# A minibinder at the helices and loop of TcaR

TcaR is a helix-turn-helix transcriptional regulator from Staphylococcus aureus. Its site in this study combined a helical surface, a short stretch of strand and a long loop, with hydrophobic side chains set among lysines and arginines. All structures and binding effects described here were computed, not observed.

Target sequence: MVKHLQDHIQFLEQFINNVNALTAKMLKDLQNEYEISLEQSNVLGMLNKEPLTISEITQRQGVNKAAVSRRIKKLIDAKLVKLDKPNLNIDQRLKFITLTDKGRAYLKERNAIMTDIAQDITNDLNSEDIENVRQVLEVINHRIKTYSNHK

Starting minibinder, 92 residues: SGFYDQPSVQAVMDAFEAVVAAADGEGDFDDAARATLRAIRAALNDPDLSPEDKEYLRQVLRRNGEDLFDYILIMQEDKEPEFQAAFLAEIQ

Modelled complex:
Amino acid sequence: MVKHLQDHIQFLEQFINNVNALTAKMLKDLQNEYEISLEQSNVLGMLNKEPLTISEITQRQGVNKAAVSRRIKKLIDAKLVKLDKPNLNIDQRLKFITLTDKGRAYLKERNAIMTDIAQDITNDLNSEDIENVRQVLEVINHRIKTYSNHK
Amino acid sequence: SGFYDQPSVQAVMDAFEAVVAAADGEGDFDDAARATLRAIRAALNDPDLSPEDKEYLRQVLRRNGEDLFDYILIMQEDKEPEFQAAFLAEIQ
Repeated sequence: MVKHLQDHIQFLEQFINNVNALTAKMLKDLQNEYEISLEQSNVLGMLNKEPLTISEITQRQGVNKAAVSRRIKKLIDAKLVKLDKPNLNIDQRLKFITLTDKGRAYLKERNAIMTDIAQDITNDLNSEDIENVRQVLEVINHRIKTYSNHK
Repeated sequence: SGFYDQPSVQAVMDAFEAVVAAADGEGDFDDAARATLRAIRAALNDPDLSPEDKEYLRQVLRRNGEDLFDYILIMQEDKEPEFQAAFLAEIQ
């Protein structure tokens, strides 16, 4: 029981490392073209679904706020994201970081590359098996988030 | 309209705009930061502001100061911790 669980954990660690290494390799030329790092690319990916605050980005990246702020500054300088200037005479807080058109163009190219890779890797796999794996991973991911919120 | 029309509140608003501009590189940030702190202190000690208006000014500065701190952290990284500490000390 415990030994088999340790083997599964070791496999998952290696799997995650392999996914990260492939992603970095396949996106290297695109990231060089846009003059961004992998970490900056990950911030842009987070913003694809919705605008986020610096605190929300910090929580998802798992590093200190100063490191995230440096990544955001570089993305602003590259015109990939924007942040509205604060204003004392407005009661609404305007602190959301949002994609520019250039930032959305980067993500479109990134998603096209990642989709092609995913198709090549999975083209012979049974779609029912992929869906079953996803369902198990969704349960586990929910429990991971719950555990992290209690800690 | 009446709260923001008071001269010492206007001075705080002007200083806040100037420190945001300085964070972007328009002028000296340290000078604009000190002017902001002086304007806040002057407004909170202004005998022409009622105690109610002074408390409202503190509330506005607390709320909007968080956005300002995040902006300065991004634009002027090394300057943010000292500015935040001094800012919060002035509005206590």

Each mutant was built from, and compared with, the best design so far, called the baseline. Replacements were always made in the binder.

## Helix 3 and its neighbours

The first mutant was V60W/Y71D/L73Q/M75Y. On the target, Val60 had touched Leu88; Tyr71 had covered Leu83, Lys85 and Pro86; Leu73 had met Lys65 and Ser69; and Met75 had reached Lys73. Predicted binding fell sharply. No reliable pose emerged, so the cause was uncertain, though losing the broad Tyr71 ring was a plausible contributor.

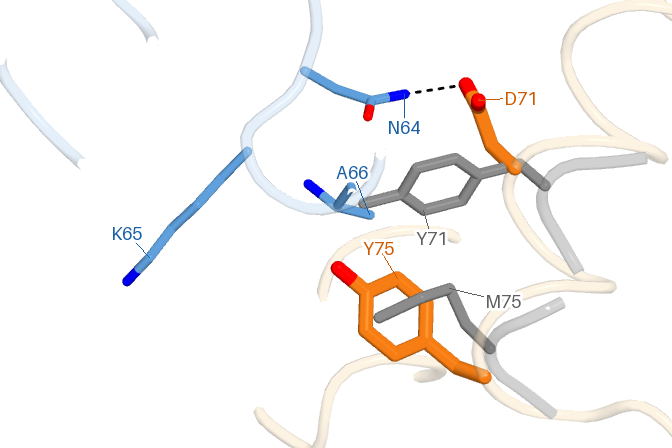
Y71D and M75Y near target Asn64, Lys65 and Ala66, with the old binder laid onto the new pose, old side chains gray, new ones orange and target residues blue. Here and below, any dashes link polar atoms that lie close in one sampled model; the text follows the consensus of the predictions, so the two can differ.

L73R alone replaced the leucine lying against target Lys65 and Ser69. The complex was predicted to form about as readily as before. Arg73 kept the Ser69 contact but brought positive charge near Lys65. New hydrogen bonds to the target loop may have offset that repulsion.

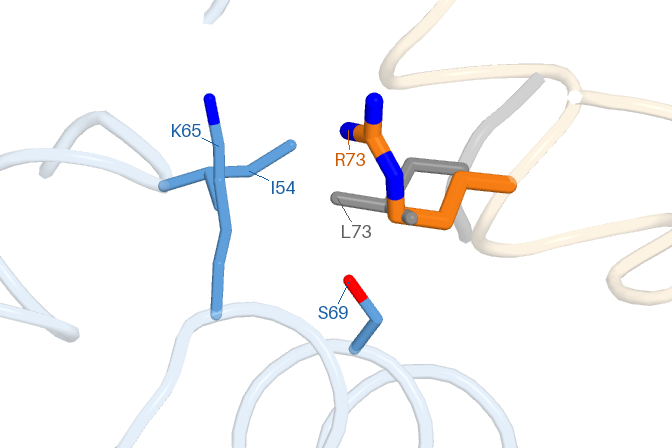
L73R beside target Ile54, Lys65 and Ser69.

L73R/E82A changed the same leucine together with Glu82, which had no lasting target contact. Against the baseline, computed binding was roughly a tie. Arg73 again met target Ser69 close to Lys65, and Ala82 made no steady contact, suggesting that both positions tolerated change.

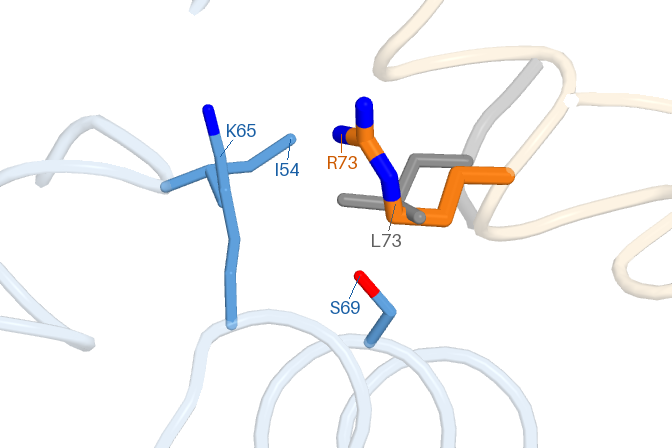
L73R in the double mutant, with target Ile54, Lys65 and Ser69.

In V12M/N64Q, Val12 had only grazed target Leu88, while Asn64 had rested on it and hydrogen-bonded to the backbone of Asn87 and Leu88. This binder was predicted to engage about as tightly as the baseline. Met12 remained peripheral, and the longer Gln64 bonded to the target backbone at Asn89 while touching Leu88 and Gln92. Binder Phe16 and Val60 lost loop contacts, so gains and losses may have cancelled.

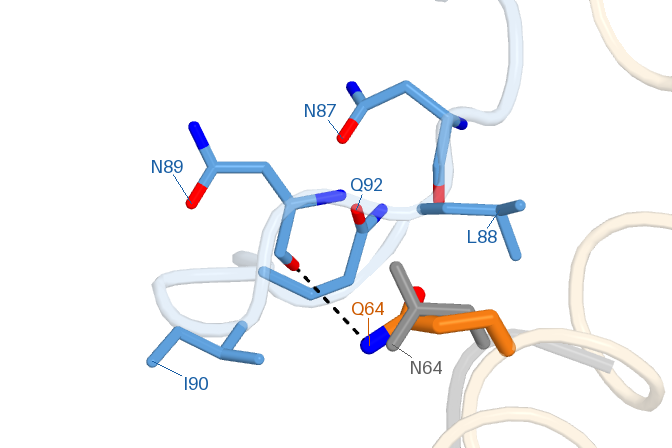
N64Q among target Asn87, Leu88, Asn89, Ile90 and Gln92.

## Around target Arg70 and Lys85

M13Q/E77Q replaced a methionine touching target Leu88 and a glutamate salt-bridged to target Arg70. Predicted binding went up, and this mutant became the baseline. Gln13 still touched Leu88. Gln77 lay against target Ala66 and hydrogen-bonded to its backbone, as well as to Ser69 and Arg70. An amide can both donate and accept hydrogen bonds, which may have suited this polar patch, although the pair alone could not show which replacement helped.

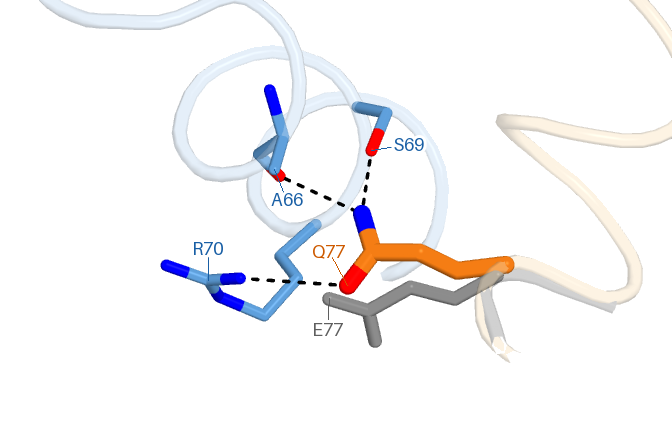
E77Q with target Ala66, Ser69 and Arg70.

Next came D24I/V60M/L68I/Y71V. Asp24 had formed a salt bridge with target Lys85, Val60 had touched target Leu88 and Ile90, Leu68 had grazed target Pro86, and Tyr71 had covered target Leu83, Lys85 and Pro86. The complex was predicted to form far less readily, and the pose shifted. Ile24 and Val71 now met target Leu83, Val71 and more faintly Ile68 reached target Phe96, and Met60 kept the old partners. Removing both the charge and the ring around Lys85 probably loosened the hold on the loop.

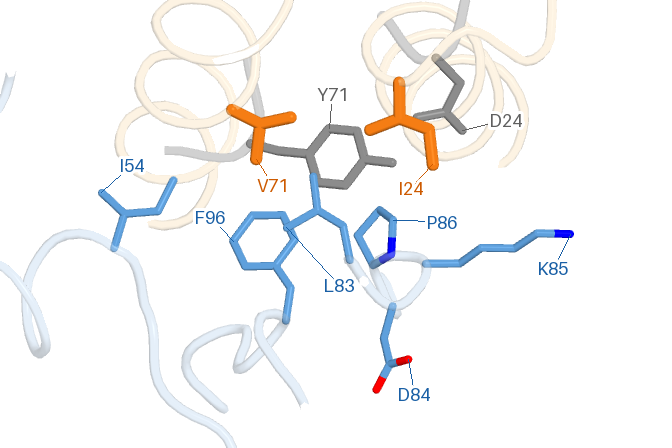
Y71V and D24I near target Leu83, Lys85, Pro86 and Phe96.

In F16M/R63K/N64D/Y71D, Phe16 had lain along target Pro86 to Leu88, Arg63 had sat near the like-charged target Arg93, Asn64 had bonded to the target backbone at Leu88, and Tyr71 had covered its usual patch. The computed advantage went to the baseline by a wide margin. The mutant could not be placed reliably. Added negative charge apparently could not make up for the lost aromatic rings, even on this basic surface.

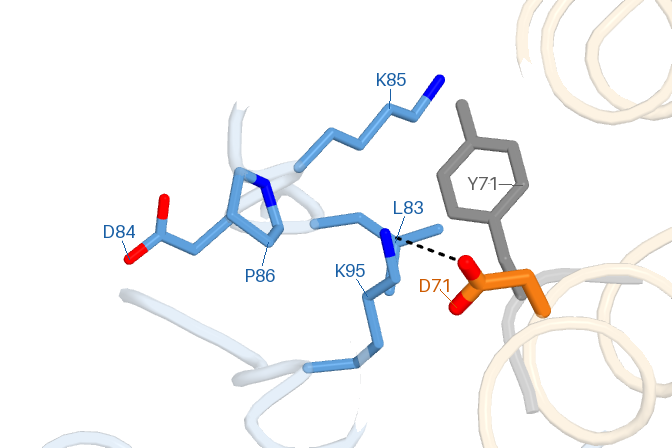
Y71D near target Leu83, Asp84, Lys85, Pro86 and Lys95.

Q77E exchanged the glutamine bonded to target Ala66, Ser69 and Arg70 for the original glutamate. This binder was predicted to engage less tightly than the baseline. Glu77 only brushed Arg70, with no salt bridge, and new contacts from binder Glu66 did not appear to compensate. This single replacement showed that the predictions preferred glutamine in this background, probably for its hydrogen bonds.

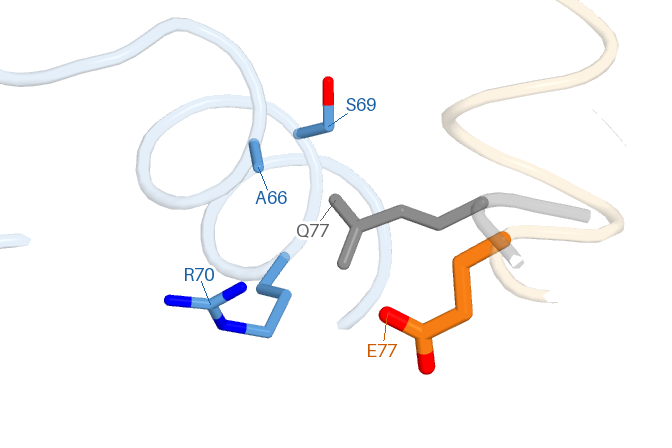
Q77E with target Ala66, Ser69 and Arg70.

V20Y/D70E/Y71W/I74L spanned both patches. Val20 and Tyr71 had shared target Lys85 and Pro86, Asp70 had touched target Ile54 and paired with Lys65, and Ile74 had nestled among target Ile54, Ser69, Ile72 and Lys73. Predicted binding dropped steeply, leaving no trustworthy pose. The replacements at 70, 71 and 74 preserved chemical character, so size and shape may have mattered, whether there or at the much enlarged position 20.

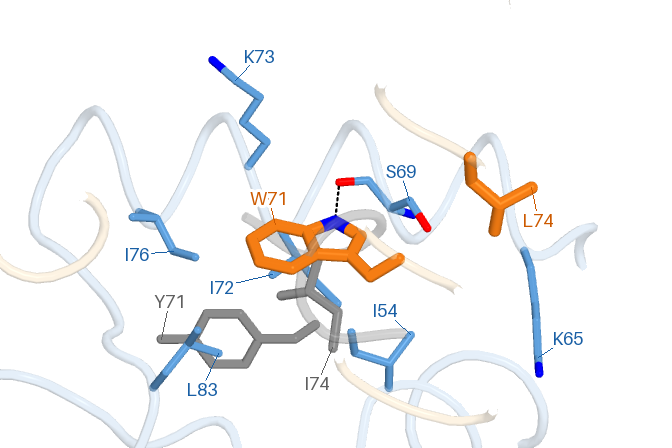
Y71W and I74L near target Ile54, Ser69, Ile72, Lys73 and Leu83, with the old binder laid onto the new pose.

## The target loop from Leu88 to Arg93

N64Y replaced the asparagine that touched target Leu88 and bonded to its backbone. The complex was expected to form about as readily as the baseline's. Tyr64 reached farther along the target loop, bonding to the backbone of Asn89, Ile90 and Asp91 and leaning on Arg93. As with N64Q, binder Phe16 lost target Pro86 and Asn87, suggesting that a larger residue here traded one hold on the loop for another.

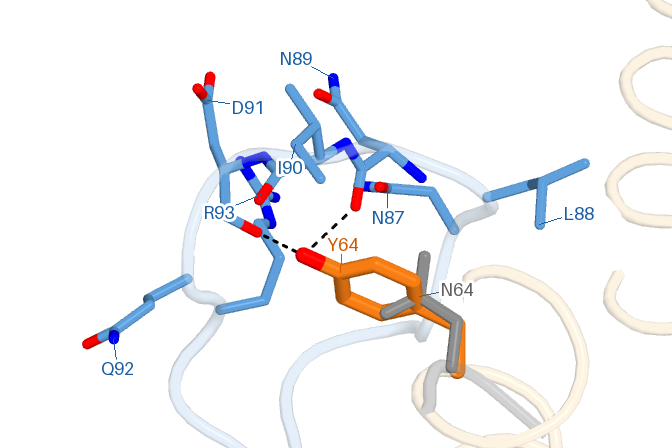
N64Y along the target loop from Asn87 to Arg93.

In R63D/N64G/Q76N/Q77E, Arg63 had been near target Arg93, Asn64 had held target Leu88, Gln76 had lacked a steady partner, and Gln77 had bonded to target Ala66, Ser69 and Arg70. Computed binding gave a slight advantage to the mutant, which became the baseline. Asp63 and Gly64 only skimmed Arg93, while Glu77 this time formed the Arg70 salt bridge. Binder Asp67 also paired with target Lys95, and binder Ile74 reached target Leu83. Relief of repulsion at position 63 may have helped, but no mutant isolated it. The value of Glu77 seemed to depend on its surroundings.

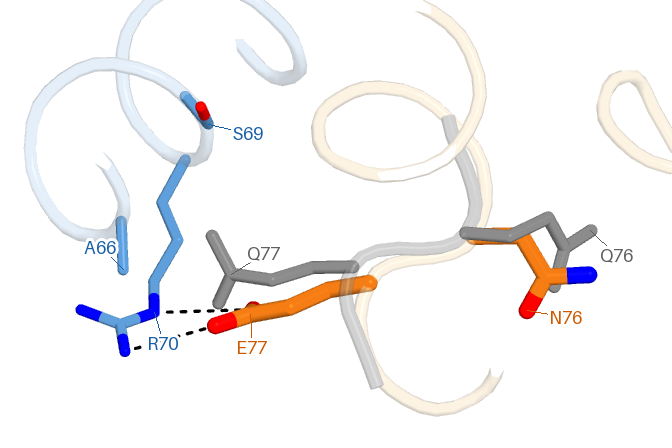
Q77E and Q76N with target Ala66, Ser69 and Arg70.

Q13R/T36L/Y56R/L73R followed. Gln13 had touched target Leu88, Thr36 had made no lasting contact, Tyr56 had grazed target Ile90, and Leu73 had met target Lys65 and Ser69. This binder was predicted to engage about as tightly as the baseline. Arg13 brushed Leu88, Leu36 and Arg56 had no steady partners, and Arg73 again touched Ser69 near Lys65. These positions probably contributed little to the fit.

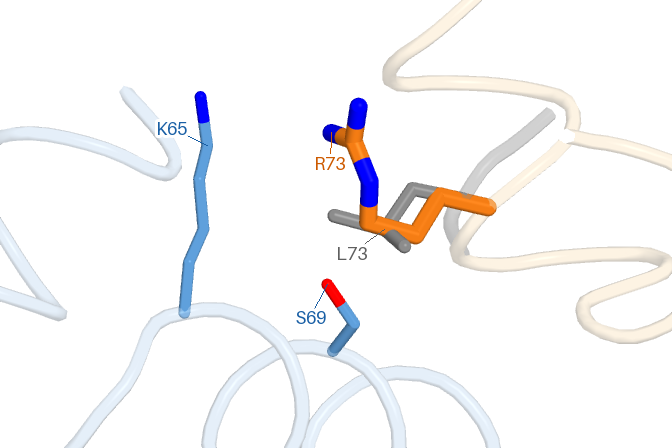
L73R beside target Lys65 and Ser69.

## Helix 3 between the target's loop and helices

In D24Y/V60W/I74N/M75D, Asp24 had paired with target Lys85, and Val60 had touched target Leu88 while its backbone bonded to Arg93. Ile74 had filled the patch around target Ile54, Ile72 and Leu83, and Met75 had skimmed target Lys73 and Ile76. Predicted binding went far down, with no dependable pose. A polar residue at the largely hydrophobic Ile74 site was one likely cost, and the lost salt bridge another.

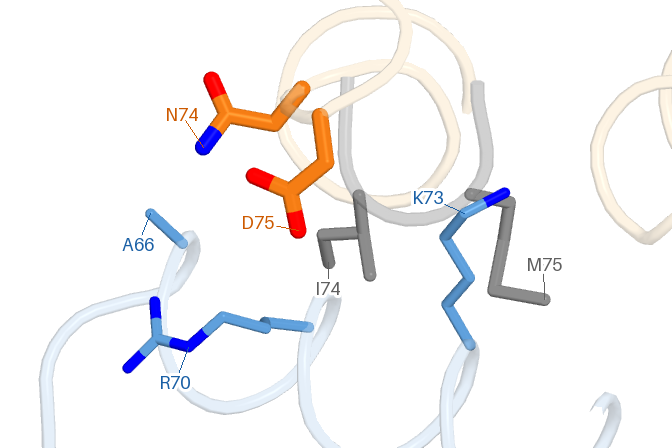
I74N and M75D near target Ala66, Arg70 and Lys73, with the old binder laid onto the new pose.

V60Q changed only the valine that touched target Leu88 and bonded through its backbone to target Arg93. The complex was predicted to form slightly more readily, and this mutant became the baseline. Gln60 gave up Leu88, kept the backbone bond and added a side-chain hydrogen bond to Arg93. An amide oxygen suits arginine's donors, which may have narrowly outweighed the losses, including the salt bridge from binder Asp67 to target Lys95.

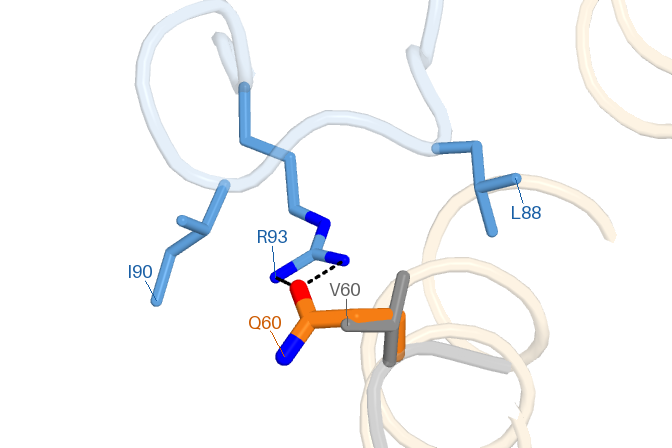
V60Q with target Leu88, Ile90 and Arg93.

Q60W/D70L/L73F/I74W replaced that partner of target Arg93, along with Asp70 and Leu73 beside target Lys65, and Ile74 against target Ile54 and Ile72. The computed comparison strongly favored the baseline. Without a credible pose, contacts could not explain the result, but crowding by large rings and loss of the Asp70 salt bridge were reasonable suspects.

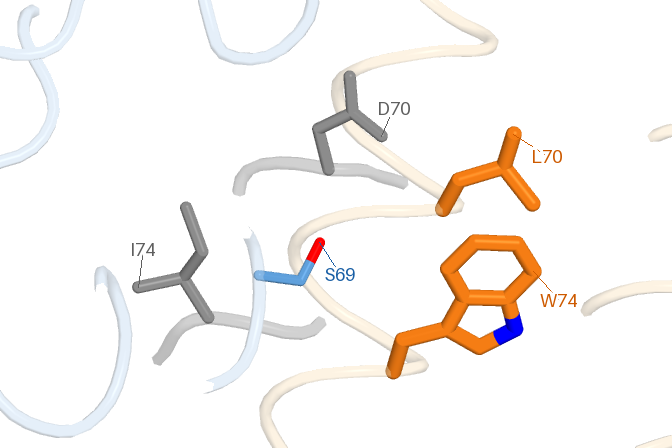
I74W and D70L near target Ser69, with the old binder laid onto the new pose.

## Helix 1 and the ends of the interface

In V12A/F16R/I74H/E77W, Val12 had touched target Leu88, Phe16 had lain on target Asn87 and Leu88, Ile74 had occupied its hydrophobic patch, and Glu77 had paired with target Arg70. This binder was predicted to engage far less tightly than the baseline, and its placement was uncertain. Putting polar groups at 16 and 74 may have weakened the loop and helix contacts together.

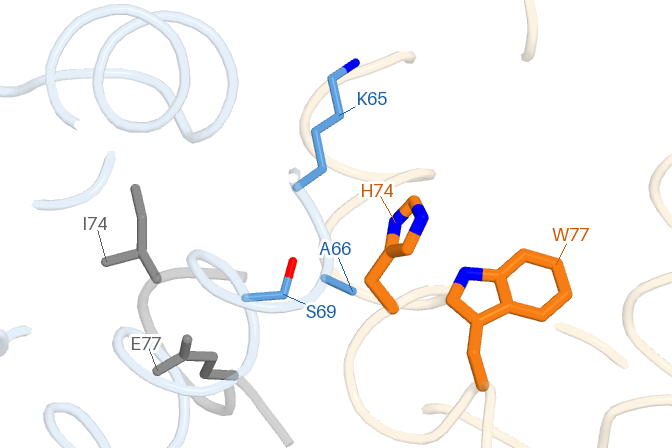
I74H and E77W near target Lys65, Ala66 and Ser69, with the old binder laid onto the new pose.

In Y4L/V12I/Q13A/D63V, Tyr4 had rested on target Asn89, Val12 and Gln13 had touched target Leu88, and Asp63 had grazed target Arg93. Predicted binding stayed about level. Leu4 lost steady contact and Ala13 only brushed Leu88, but Ile12 held on and Val63 met target Ile90 and Arg93. New contacts around Ile90 may have balanced the losses.

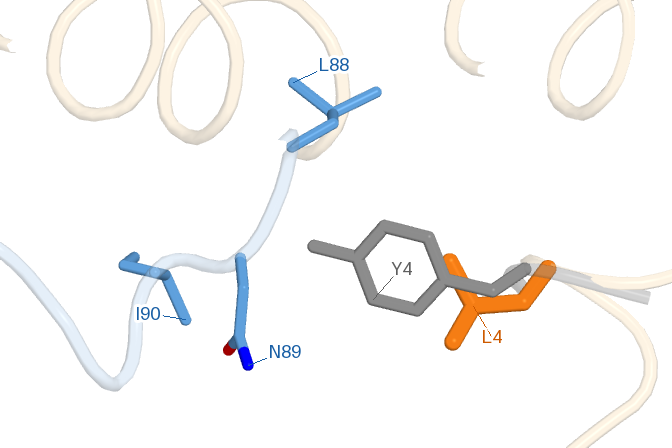
Y4L near target Leu88, Asn89 and Ile90.

## The whole interface

The best design was the baseline established by V60Q. It carried M13Q/V60Q/R63D/N64G/Q76N, with position 77 back at glutamate. It was predicted to bind far better than the start, with moderate confidence in the modelled interface.

Final sequence: SGFYDQPSVQAVQDAFEAVVAAADGEGDFDDAARATLRAIRAALNDPDLSPEDKEYLRQQLRDGGEDLFDYILIMNEDKEPEFQAAFLAEIQ

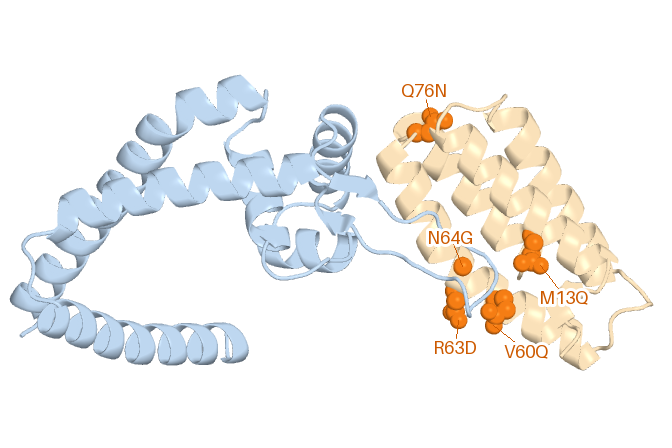
The final complex, with the target pale blue, the binder pale orange and side chains that differ from the start as orange spheres.

The predictions favored keeping an aromatic Tyr71 over target Leu83, Lys85 and Pro86, and a compact, hydrophobic Ile74 against target Ile54 and Ile72. Every large loss involved replacing one or both, though always alongside other changes. The best design also kept hydrophobic Phe16, Val20 and Leu61 against the target loop, and acidic Asp24, Asp70 and Glu77 opposite target Lys85, Lys65 and Arg70, respectively.

At position 77, the predictions favored a polar residue that actually engaged target Arg70, whether glutamine or, in a suitable background, glutamate. Near target Arg93, they slightly favored Gln60 and the combination containing Asp63 and Gly64. Binder positions 4, 12, 13, 64 and 73 accepted varied side chains, and extra loop contacts did not by themselves improve predicted binding. The changes to avoid were combinations that stripped aromatic rings from the interface, made its hydrophobic centre polar, or loaded helix 3 with bulkier rings.